Biochemist: How does a minibinder grip a site made largely of loops, where acidic side chains and backbone groups lie among hydrophobic patches? The target is a DinB family protein from Priestia.

Target sequence: MEDKIIFNQMLFTRKQTLKLIEEIPDDLMDIIPESHNNSIRWNVGHIFTDQEIWLYERIKSSLKLPPFYKEYFAYGSSPSSTWNECVPSKNELIDHLEKQPYRIMKDFSRELDQNLVDPVLLGFDNTGQILLHTLYHEGLHVGVIQSIKKILTKKI

Starting binder: MTLEEVQEHLARLRRFLDRFPGHDPAEKRSLESHFRLAETFARVAARPDLSAETRRAALKRADRAVRSLEAVRERYRLFPPR

Computed backbone of the complex, before any changes:
Amino acid sequence: MEDKIIFNQMLFTRKQTLKLIEEIPDDLMDIIPESHNNSIRWNVGHIFTDQEIWLYERIKSSLKLPPFYKEYFAYGSSPSSTWNECVPSKNELIDHLEKQPYRIMKDFSRELDQNLVDPVLLGFDNTGQILLHTLYHEGLHVGVIQSIKKILTKKI
Amino acid sequence: MTLEEVQEHLARLRRFLDRFPGHDPAEKRSLESHFRLAETFARVAARPDLSAETRRAALKRADRAVRSLEAVRERYRLFPPR
């Protein structure tokens, strides 16, 4: 699979994600509507954090997340630790999301066809398939963000 | 709690934090951050241009934040620092 195609799709996907996030008023980032179990802030942080875990923990064994991101945003994360000034701002999350694709492109250049040797990587054959999975996952959470935004900005 | 009750608690909590009896600046910053979140939730709960569902969700978050802050205020009332 050609790296250029996958990386271009990642850049396009992230551009759409950022466009949506920039539209969200800051004061609605943490409201959890009755139909949902999480907030817009959680979904935004989760997109970033989940891609880092897949690519940098599970493939590169070199995960370096900002402080508390795993606790705040990883799949299966506990809701119990969010009561402090360390919860990332919308702008911090946007900054991480803007930079992440370019860092991935640099670090994974010519590596997407490398076969995976670790059987715990759930039926994926190579690194490129994992990267594509993270784009699918990003799309799922963009859908959740859009759903929450629609609920929270709905007029009576 | 009702929005009016939340607002009454916020007024008392503002006075408590202005006169915060503790000696740890990091604790005060954390409590101030919680207080600002509670204020944000209460403002959203008070917005007449938002749906009843959104206002209820915000009030639920404000209620939780206020209860957490009031627990801290009660601990300081019962066990004042040296």
């Amino acid at each position: 699979m050609e790296d250029k195609i996958i990386f271009n799709q990642m850049l396009f996907t992230r551009k759409q994600t950022l466009k949506l996030i920039e539209e969200i008023p800051d004061d609605l980032m943490d409201i959890i509507p009755e139909s949902h179990n999480n907030s817009i802030r959680w979904n935004v942080g989760h997109i970033f954090t989940d891609q880092e875990i897949w690519l940098y923990e599970r493939i590169k064994s070199s995960l370096k997340l900002p402080p508390f991101y795993k606790e705040y945003f990883a799949y299966g994360s506990s809701p119990s630790s969010t009561w402090n000034e360390c919860v990332p701002s919308k702008n911090e999350l946007i900054d991480h999301l803007e930079k992440q694709p370019y860092r991935i492109m640099k670090d994974f250049s010519r590596e997407l066809d490398q076969n995976l040797v670790d059987p715990v990587l759930l039926g994926f054959d190579n690194t490129g398939q994992i990267l594509l999975h993270t784009l699918y996952h990003e799309g799922l959470h963009v859908g959740v963000i859009q759903s929450i935004k629609k609920i929270l900005t709905k007029k009576i | 709690m009702t929005l009016e009750e939340v607002q009454e608690h916020l007024a008392r909590l503002r006075r408590f934090l202005d006169r915060f009896p503790g000696h740890d600046p990091a604790e005060k910053r954390s409590l101030e951050s919680h207080f600002r979140l509670a204020e944000t939730f209460a403002r959203v709960a008070a917005r007449p241009d938002l749906s009843a569902e959104t206002r209820r969700a915000a009030l639920k978050r404000a209620d939780r934040a206020v209860r957490s802050l009031e627990a801290v205020r009660e601990r300081y009332r019962l066990f004042p620092p040296r």

Structural biologist: It has to suit both polar and greasy surfaces. All structures and binding outcomes here are predicted, not measured.

Biochemist: Is the target held more firmly with the binder edits arginine 12 to glutamate, histidine 34 to isoleucine and arginine 64 to glutamine?

Structural biologist: His34, on helix 2, packs against target Trp83 and hydrogen-bonds to its backbone; neither arginine makes steady contact. The predicted hold is far firmer, making this variant the incumbent, the base for further edits. Ile34 keeps only the packing, and binder Leu37 now meets Trp83 too. Better hydrophobic fit may help, though no edit is isolated.

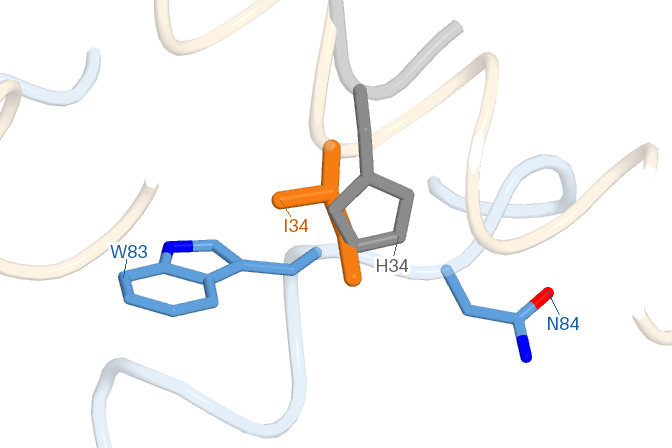
Histidine 34 to isoleucine near target Trp83 and Asn84, with the old side chain gray, the new orange and target residues blue. Each close-up shows one of several predicted models, with close polar atoms joined by dashes; only those that persist from model to model count as bonds in the text.

Biochemist: How is the favourability of binding affected by serine 33 to asparagine, leucine 37 to tyrosine and glutamine 64 to tryptophan?

Structural biologist: Ser33 grazes target Glu85, Leu37 rests on Trp83, and Gln64 has no steady partner. Computed favourability drops sharply. No reliable pose emerges, perhaps because the larger side chains crowd that loop.

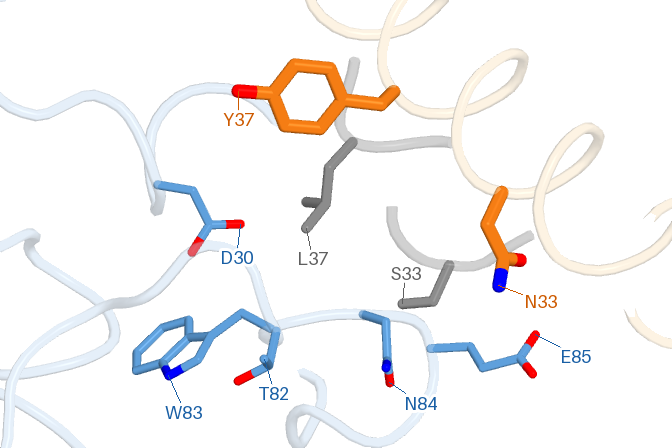
Leucine 37 to tyrosine and serine 33 to asparagine, near target Trp83 and Glu85.

Biochemist: Are serine 30 to lysine, arginine 56 to asparagine and arginine 61 to tryptophan good or bad news?

Structural biologist: Ser30 skims the target's Trp83 loop. On helix 3, Arg56 salt-bridges target Glu34, while Arg61 hydrogen-bonds to the Asp30 backbone and lies against Ile32 and Trp83. The prediction is very bad news. Placement becomes uncertain, plausibly because both arginines' polar contacts go.

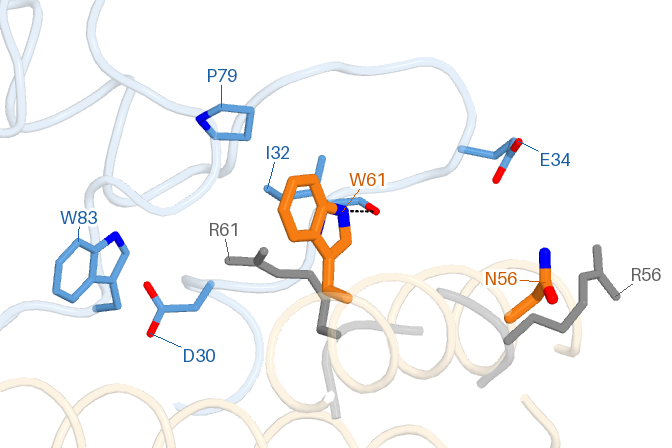
Arginine 61 to tryptophan and arginine 56 to asparagine, near target Asp30 and Glu34.

Biochemist: What happens with glutamate 53 to valine?

Structural biologist: Glu53, on helix 3, leans on target Ile151. Predicted binding weakens. Valine hardly reaches Ile151, suggesting that length matters more here than hydrophobicity.

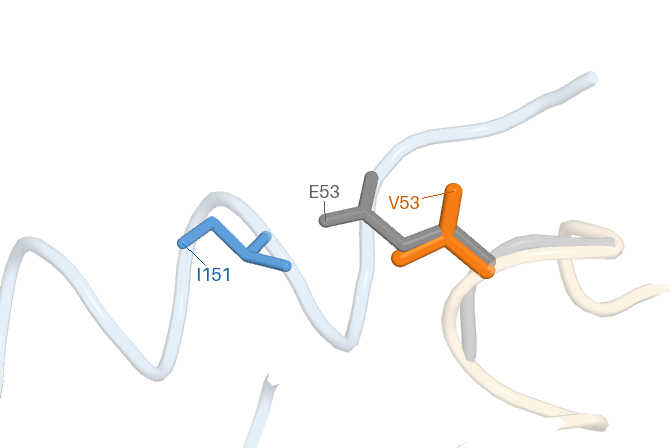
Glutamate 53 to valine beside target Ile151.

Biochemist: Is the grip firmer with arginine 36 to asparagine, leucine 50 to tryptophan and threonine 54 to isoleucine?

Structural biologist: Arg36 lacks steady contact, and Leu50, in a loop, brushes target Leu152 and Ile156. Thr54 hydrogen-bonds to the target backbone at Ile151 and Leu152, packing against the latter. The modelled grip is far looser, with no dependable pose. Losing the hydroxyl or adding bulk could be responsible.

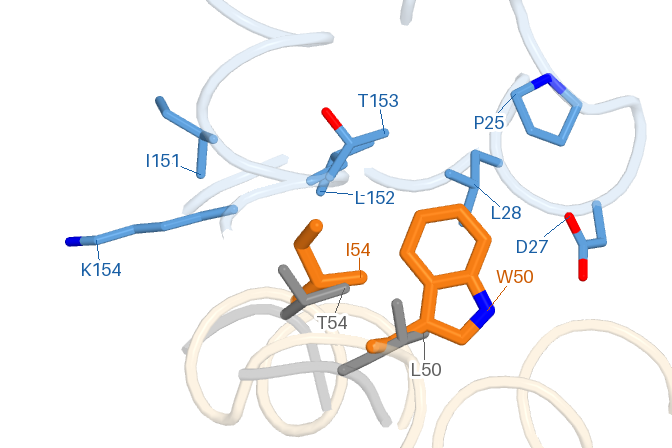
Threonine 54 to isoleucine and leucine 50 to tryptophan, overlaid on the incumbent's pose near target Ile151 and Leu152.

Biochemist: How does favourability respond to phenylalanine 41 to tyrosine and arginine 61 to lysine?

Structural biologist: Phe41, on helix 2, covers target Asp30 and Ile31; Arg61 bonds to the Asp30 backbone. Predicted favourability falls steeply, leaving the arrangement unresolved. The edits look conservative, but tyrosine's hydroxyl may not fit, and lysine lacks arginine's flat array of hydrogen-bond donors.

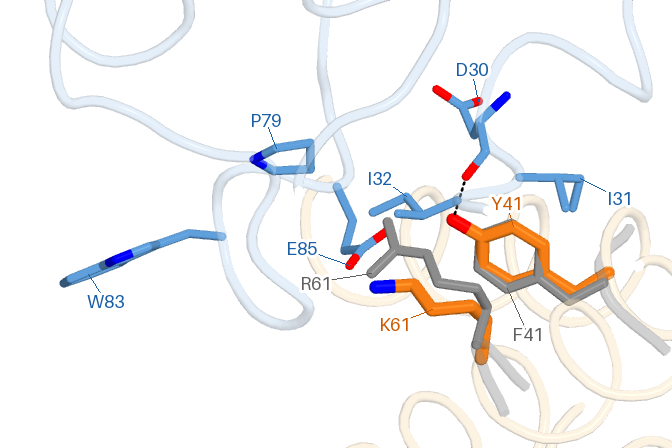
Arginine 61 to lysine and phenylalanine 41 to tyrosine, near target Asp30, Ile31 and Ile32.

Biochemist: What is the news on threonine 54 to serine with arginine 61 to histidine?

Structural biologist: Both original residues combine packing with hydrogen bonds to the target backbone. It is very bad for predicted binding, and no pose is trustworthy. Serine keeps the hydroxyl but loses a methyl, while histidine may fall short of target Asp30.

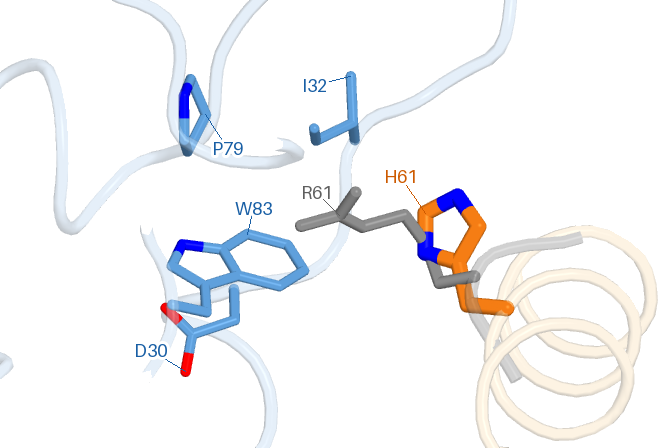
Arginine 61 to histidine near target Asp30, Ile32 and Trp83.

Biochemist: What does threonine 54 to tyrosine do alone?

Structural biologist: Thr54 sits against the target helix at Ile151 and Leu152. Modelled binding gets much weaker. The binder finds no clear seat; the ring probably cannot fit where threonine bonds to the backbone.

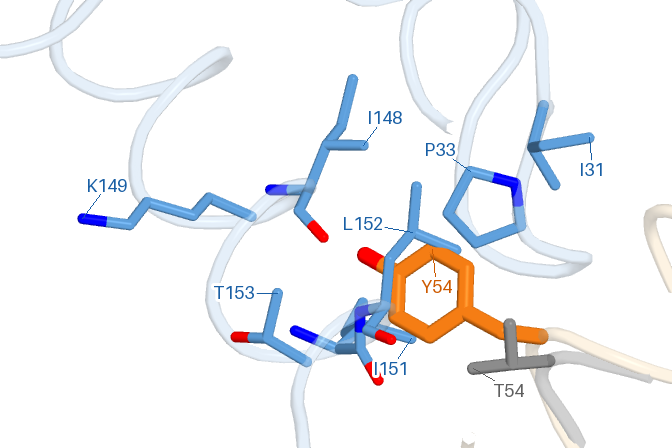
Threonine 54 to tyrosine, overlaid on the incumbent's pose near target Ile151 and Leu152.

Biochemist: Is the hold firmer with glutamate 12 to arginine and leucine 37 to asparagine?

Structural biologist: Glu12, on helix 1, has no steady partner; Leu37 rests on target Trp83. Yes, the predicted hold is firmer, and this becomes the incumbent. Asn37 hydrogen-bonds to the Trp83 backbone. Binder Ser30 gains a hydrogen bond to target Asn84, Ser33 packs against that residue, and Ile34 meets target Thr82. The amide plausibly suits this loop's backbone, though restored Arg12, still without steady contact, could contribute through charge.

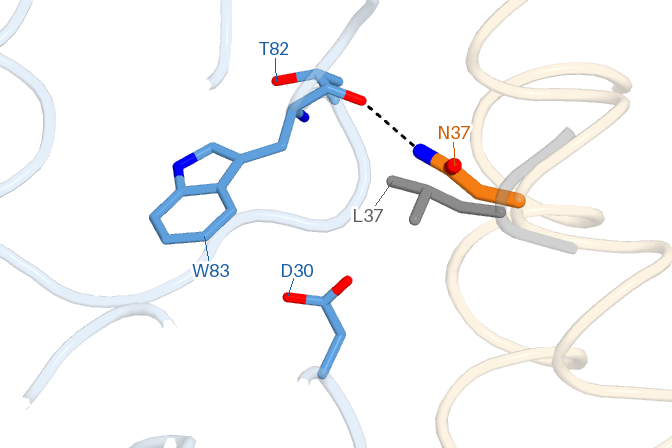
Leucine 37 to asparagine near target Thr82 and Trp83.

Biochemist: Where does favourability go with proline 48 to valine, threonine 54 to tyrosine and alanine 65 to histidine?

Structural biologist: Pro48 and Ala65 graze target Ile156 and Ser81 respectively, and Thr54 bonds to the Ile151 backbone. Computed favourability goes far down, without a convincing pose. Tyr54 may suffice to explain this, given its effect alone.

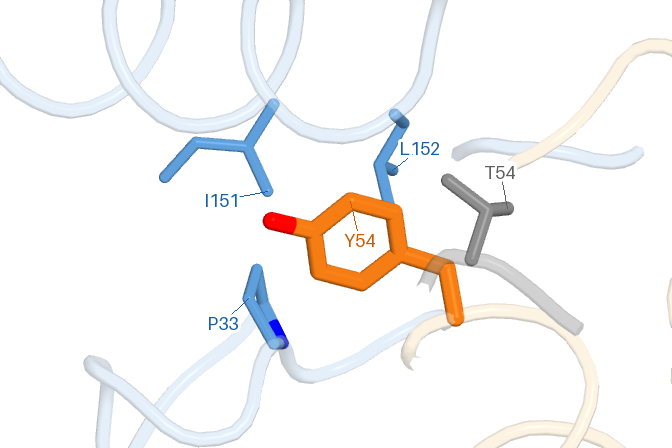
Threonine 54 to tyrosine near target Pro33, Ile151 and Leu152.

Biochemist: Are isoleucine 34 to serine, phenylalanine 41 to methionine and arginine 61 to proline good or bad news?

Structural biologist: Ile34 touches target Thr82, while Phe41 and Arg61 hold the stretch from Asp30 to Ile32. Very bad news is predicted. Docking is uncertain; packing is probably lost, and proline may distort helix 3.

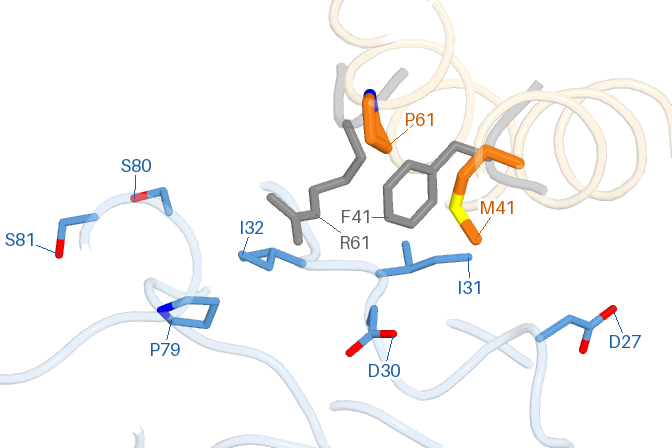
Arginine 61 to proline and phenylalanine 41 to methionine, near target Asp30, Ile31 and Ile32.

Biochemist: What happens with serine 33 to arginine and leucine 50 to valine?

Structural biologist: Ser33 nestles against target Asn84 and Glu85, bonding to the latter's backbone; Leu50 skims target Leu28, Leu152 and Ile156. Expected binding weakens greatly, with no settled pose. Arginine may be too large here despite the nearby acid, though valine could also matter.

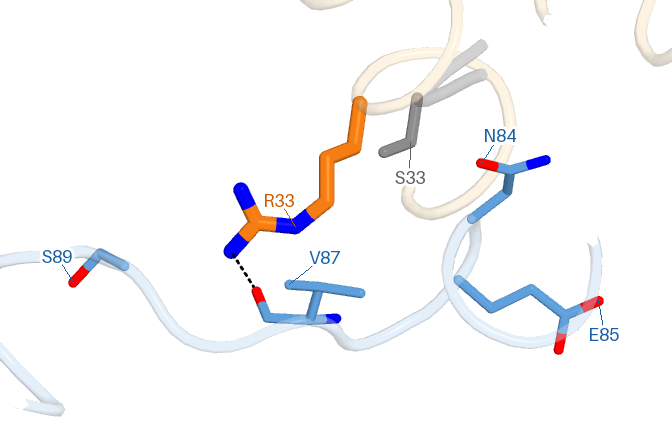
Serine 33 to arginine near target Asn84 and Glu85.

Biochemist: Does glutamine 64 to serine leave the target more firmly bound?

Structural biologist: Gln64, on helix 3, now brushes target Ser81. Yes, more firmly in the prediction, so this is the new incumbent. Ser64 touches Ser81 just as lightly, so the contacts don't explain the gain.

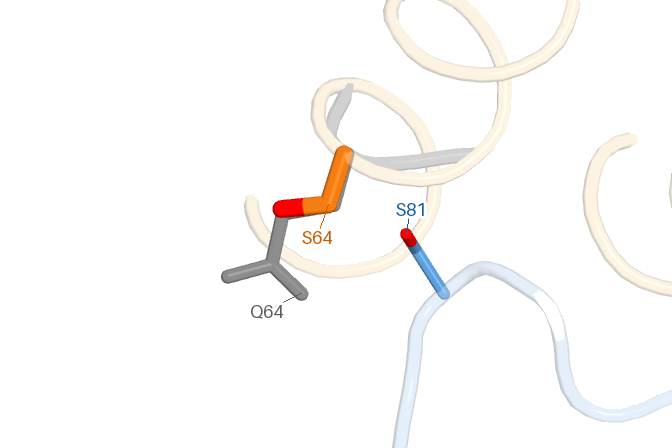
Glutamine 64 to serine beside target Ser81.

Biochemist: How is favourability affected by arginine 19 to asparagine, threonine 54 to valine and aspartate 63 to glutamate?

Structural biologist: Only Thr54 has steady target contacts, at Ile151 and Leu152. Predicted favourability goes down. Val54 packs against both but cannot make threonine's hydrogen bond, a likely cost. Elsewhere, binder Ser64 gains a hydrogen bond to target Ser81, and Ser30 loses packing against target Asn84.

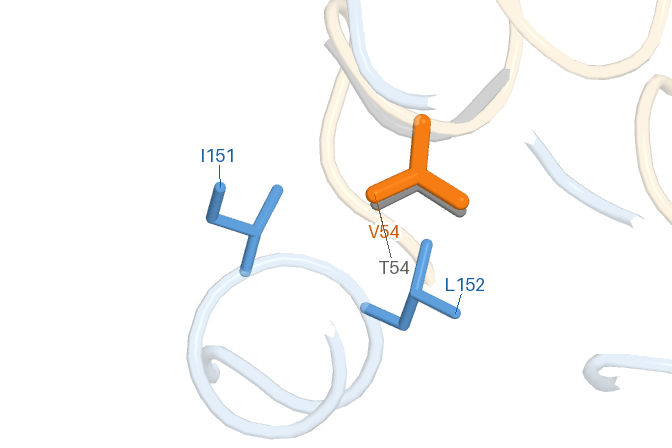
Threonine 54 to valine near target Ile151 and Leu152.

Biochemist: What news comes from isoleucine 34 to tyrosine with alanine 57 to isoleucine?

Structural biologist: Ile34 meets target Thr82, and Ala57 lightly touches target Ile31, Ile32 and Pro33. The news for modelled binding is very bad. No credible pose results, suggesting too little room at one or both positions.

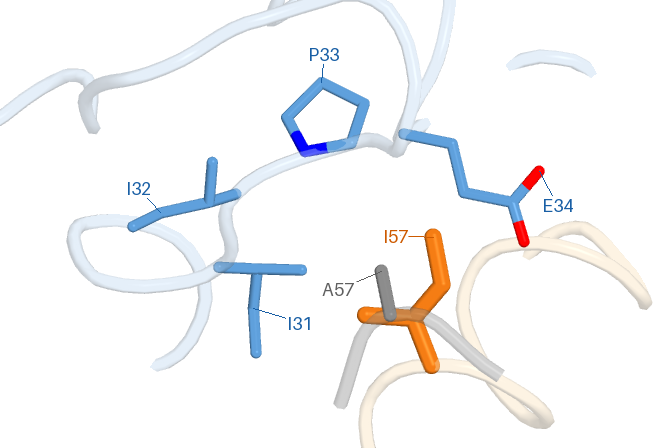
Alanine 57 to isoleucine near target Ile31, Ile32 and Pro33.

Biochemist: What follows from arginine 29 to lysine, serine 51 to aspartate and serine 64 to asparagine?

Structural biologist: All three merely graze the target: Arg29 at Glu85, Ser51 at Ile151, Lys154 and Ile156, and Ser64 at Ser81. Predicted binding gets far weaker. The pose is undetermined, and such light contacts offer no clear explanation.

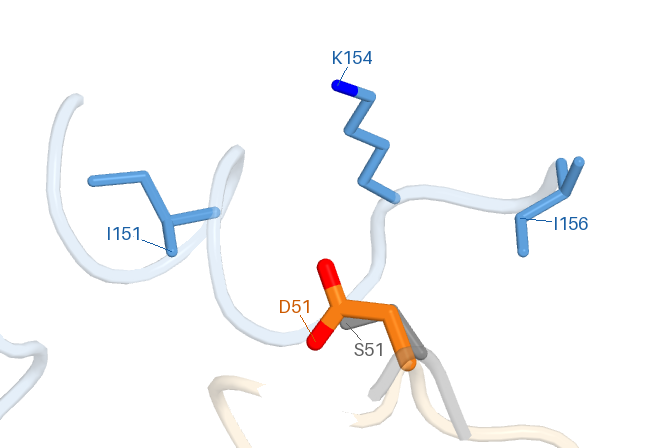
Serine 51 to aspartate near target Ile151, Lys154 and Ile156.

Biochemist: Is the grip firmer with asparagine 37 to tyrosine and arginine 61 to isoleucine?

Structural biologist: Asn37 and Arg61 bond to the target backbone at Trp83 and Asp30 respectively. No, the computed grip is far looser. Placement is unreliable, probably because neither replacement reproduces those bonds.

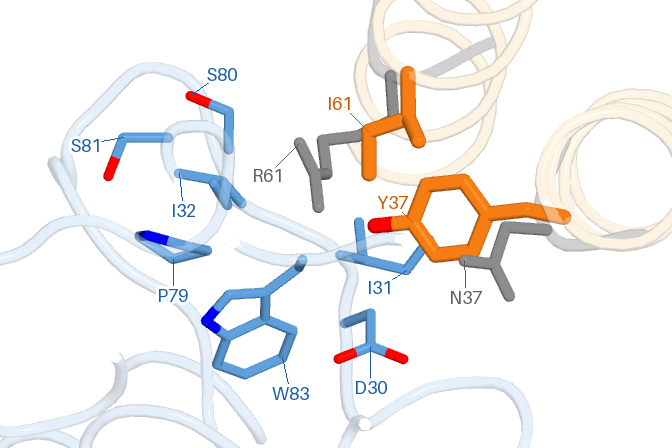
Arginine 61 to isoleucine and asparagine 37 to tyrosine, near target Asp30 and Trp83.

Biochemist: Which variant ranks best overall?

Structural biologist: The one carrying Ile34, Asn37 and Ser64, predicted to bind far better than the start: MTLEEVQEHLARLRRFLDRFPGHDPAEKRSLESIFRNAETFARVAARPDLSAETRRAALKRADSAVRSLEAVRERYRLFPPR

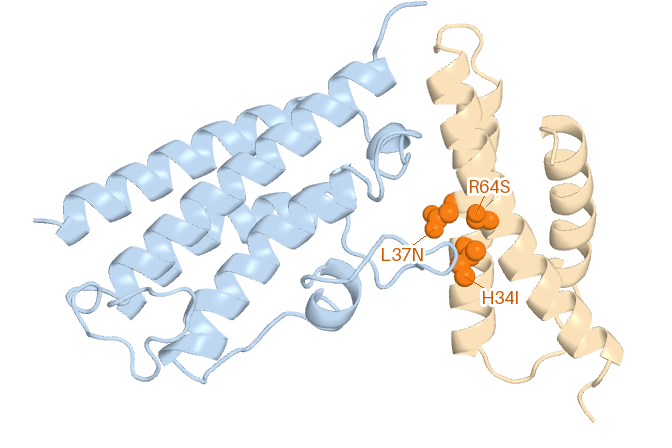
The final complex, with the target pale blue, the binder pale orange and side chains differing from the start as orange spheres.

Biochemist: What does this target want from a binder?

Structural biologist: The predictions favour hydrogen bonds to its backbone, supported by close packing. Binder Ser33, Asn37, Thr54 and Arg61 supply them to target Glu85, Trp83, Ile151 and Asp30 respectively. Binder Ser30 and Ser68 add bonds to target Asn84 and Ser81, while Arg47 and Arg56 pair with the target acids Asp27 and Glu34.

Packing comes from binder Ile34, Thr40, Phe41 and Val44. At binder position 53, glutamate is preferred to valine despite the like charge of target Glu34 nearby, and at 64 serine is preferred to glutamine.

The predictions disfavour tyrosine at binder position 54. They also argue against replacing Arg61 or Phe41, or enlarging Ser33, Asn37 or Ala57, though those cautions rest on variants with several edits at once.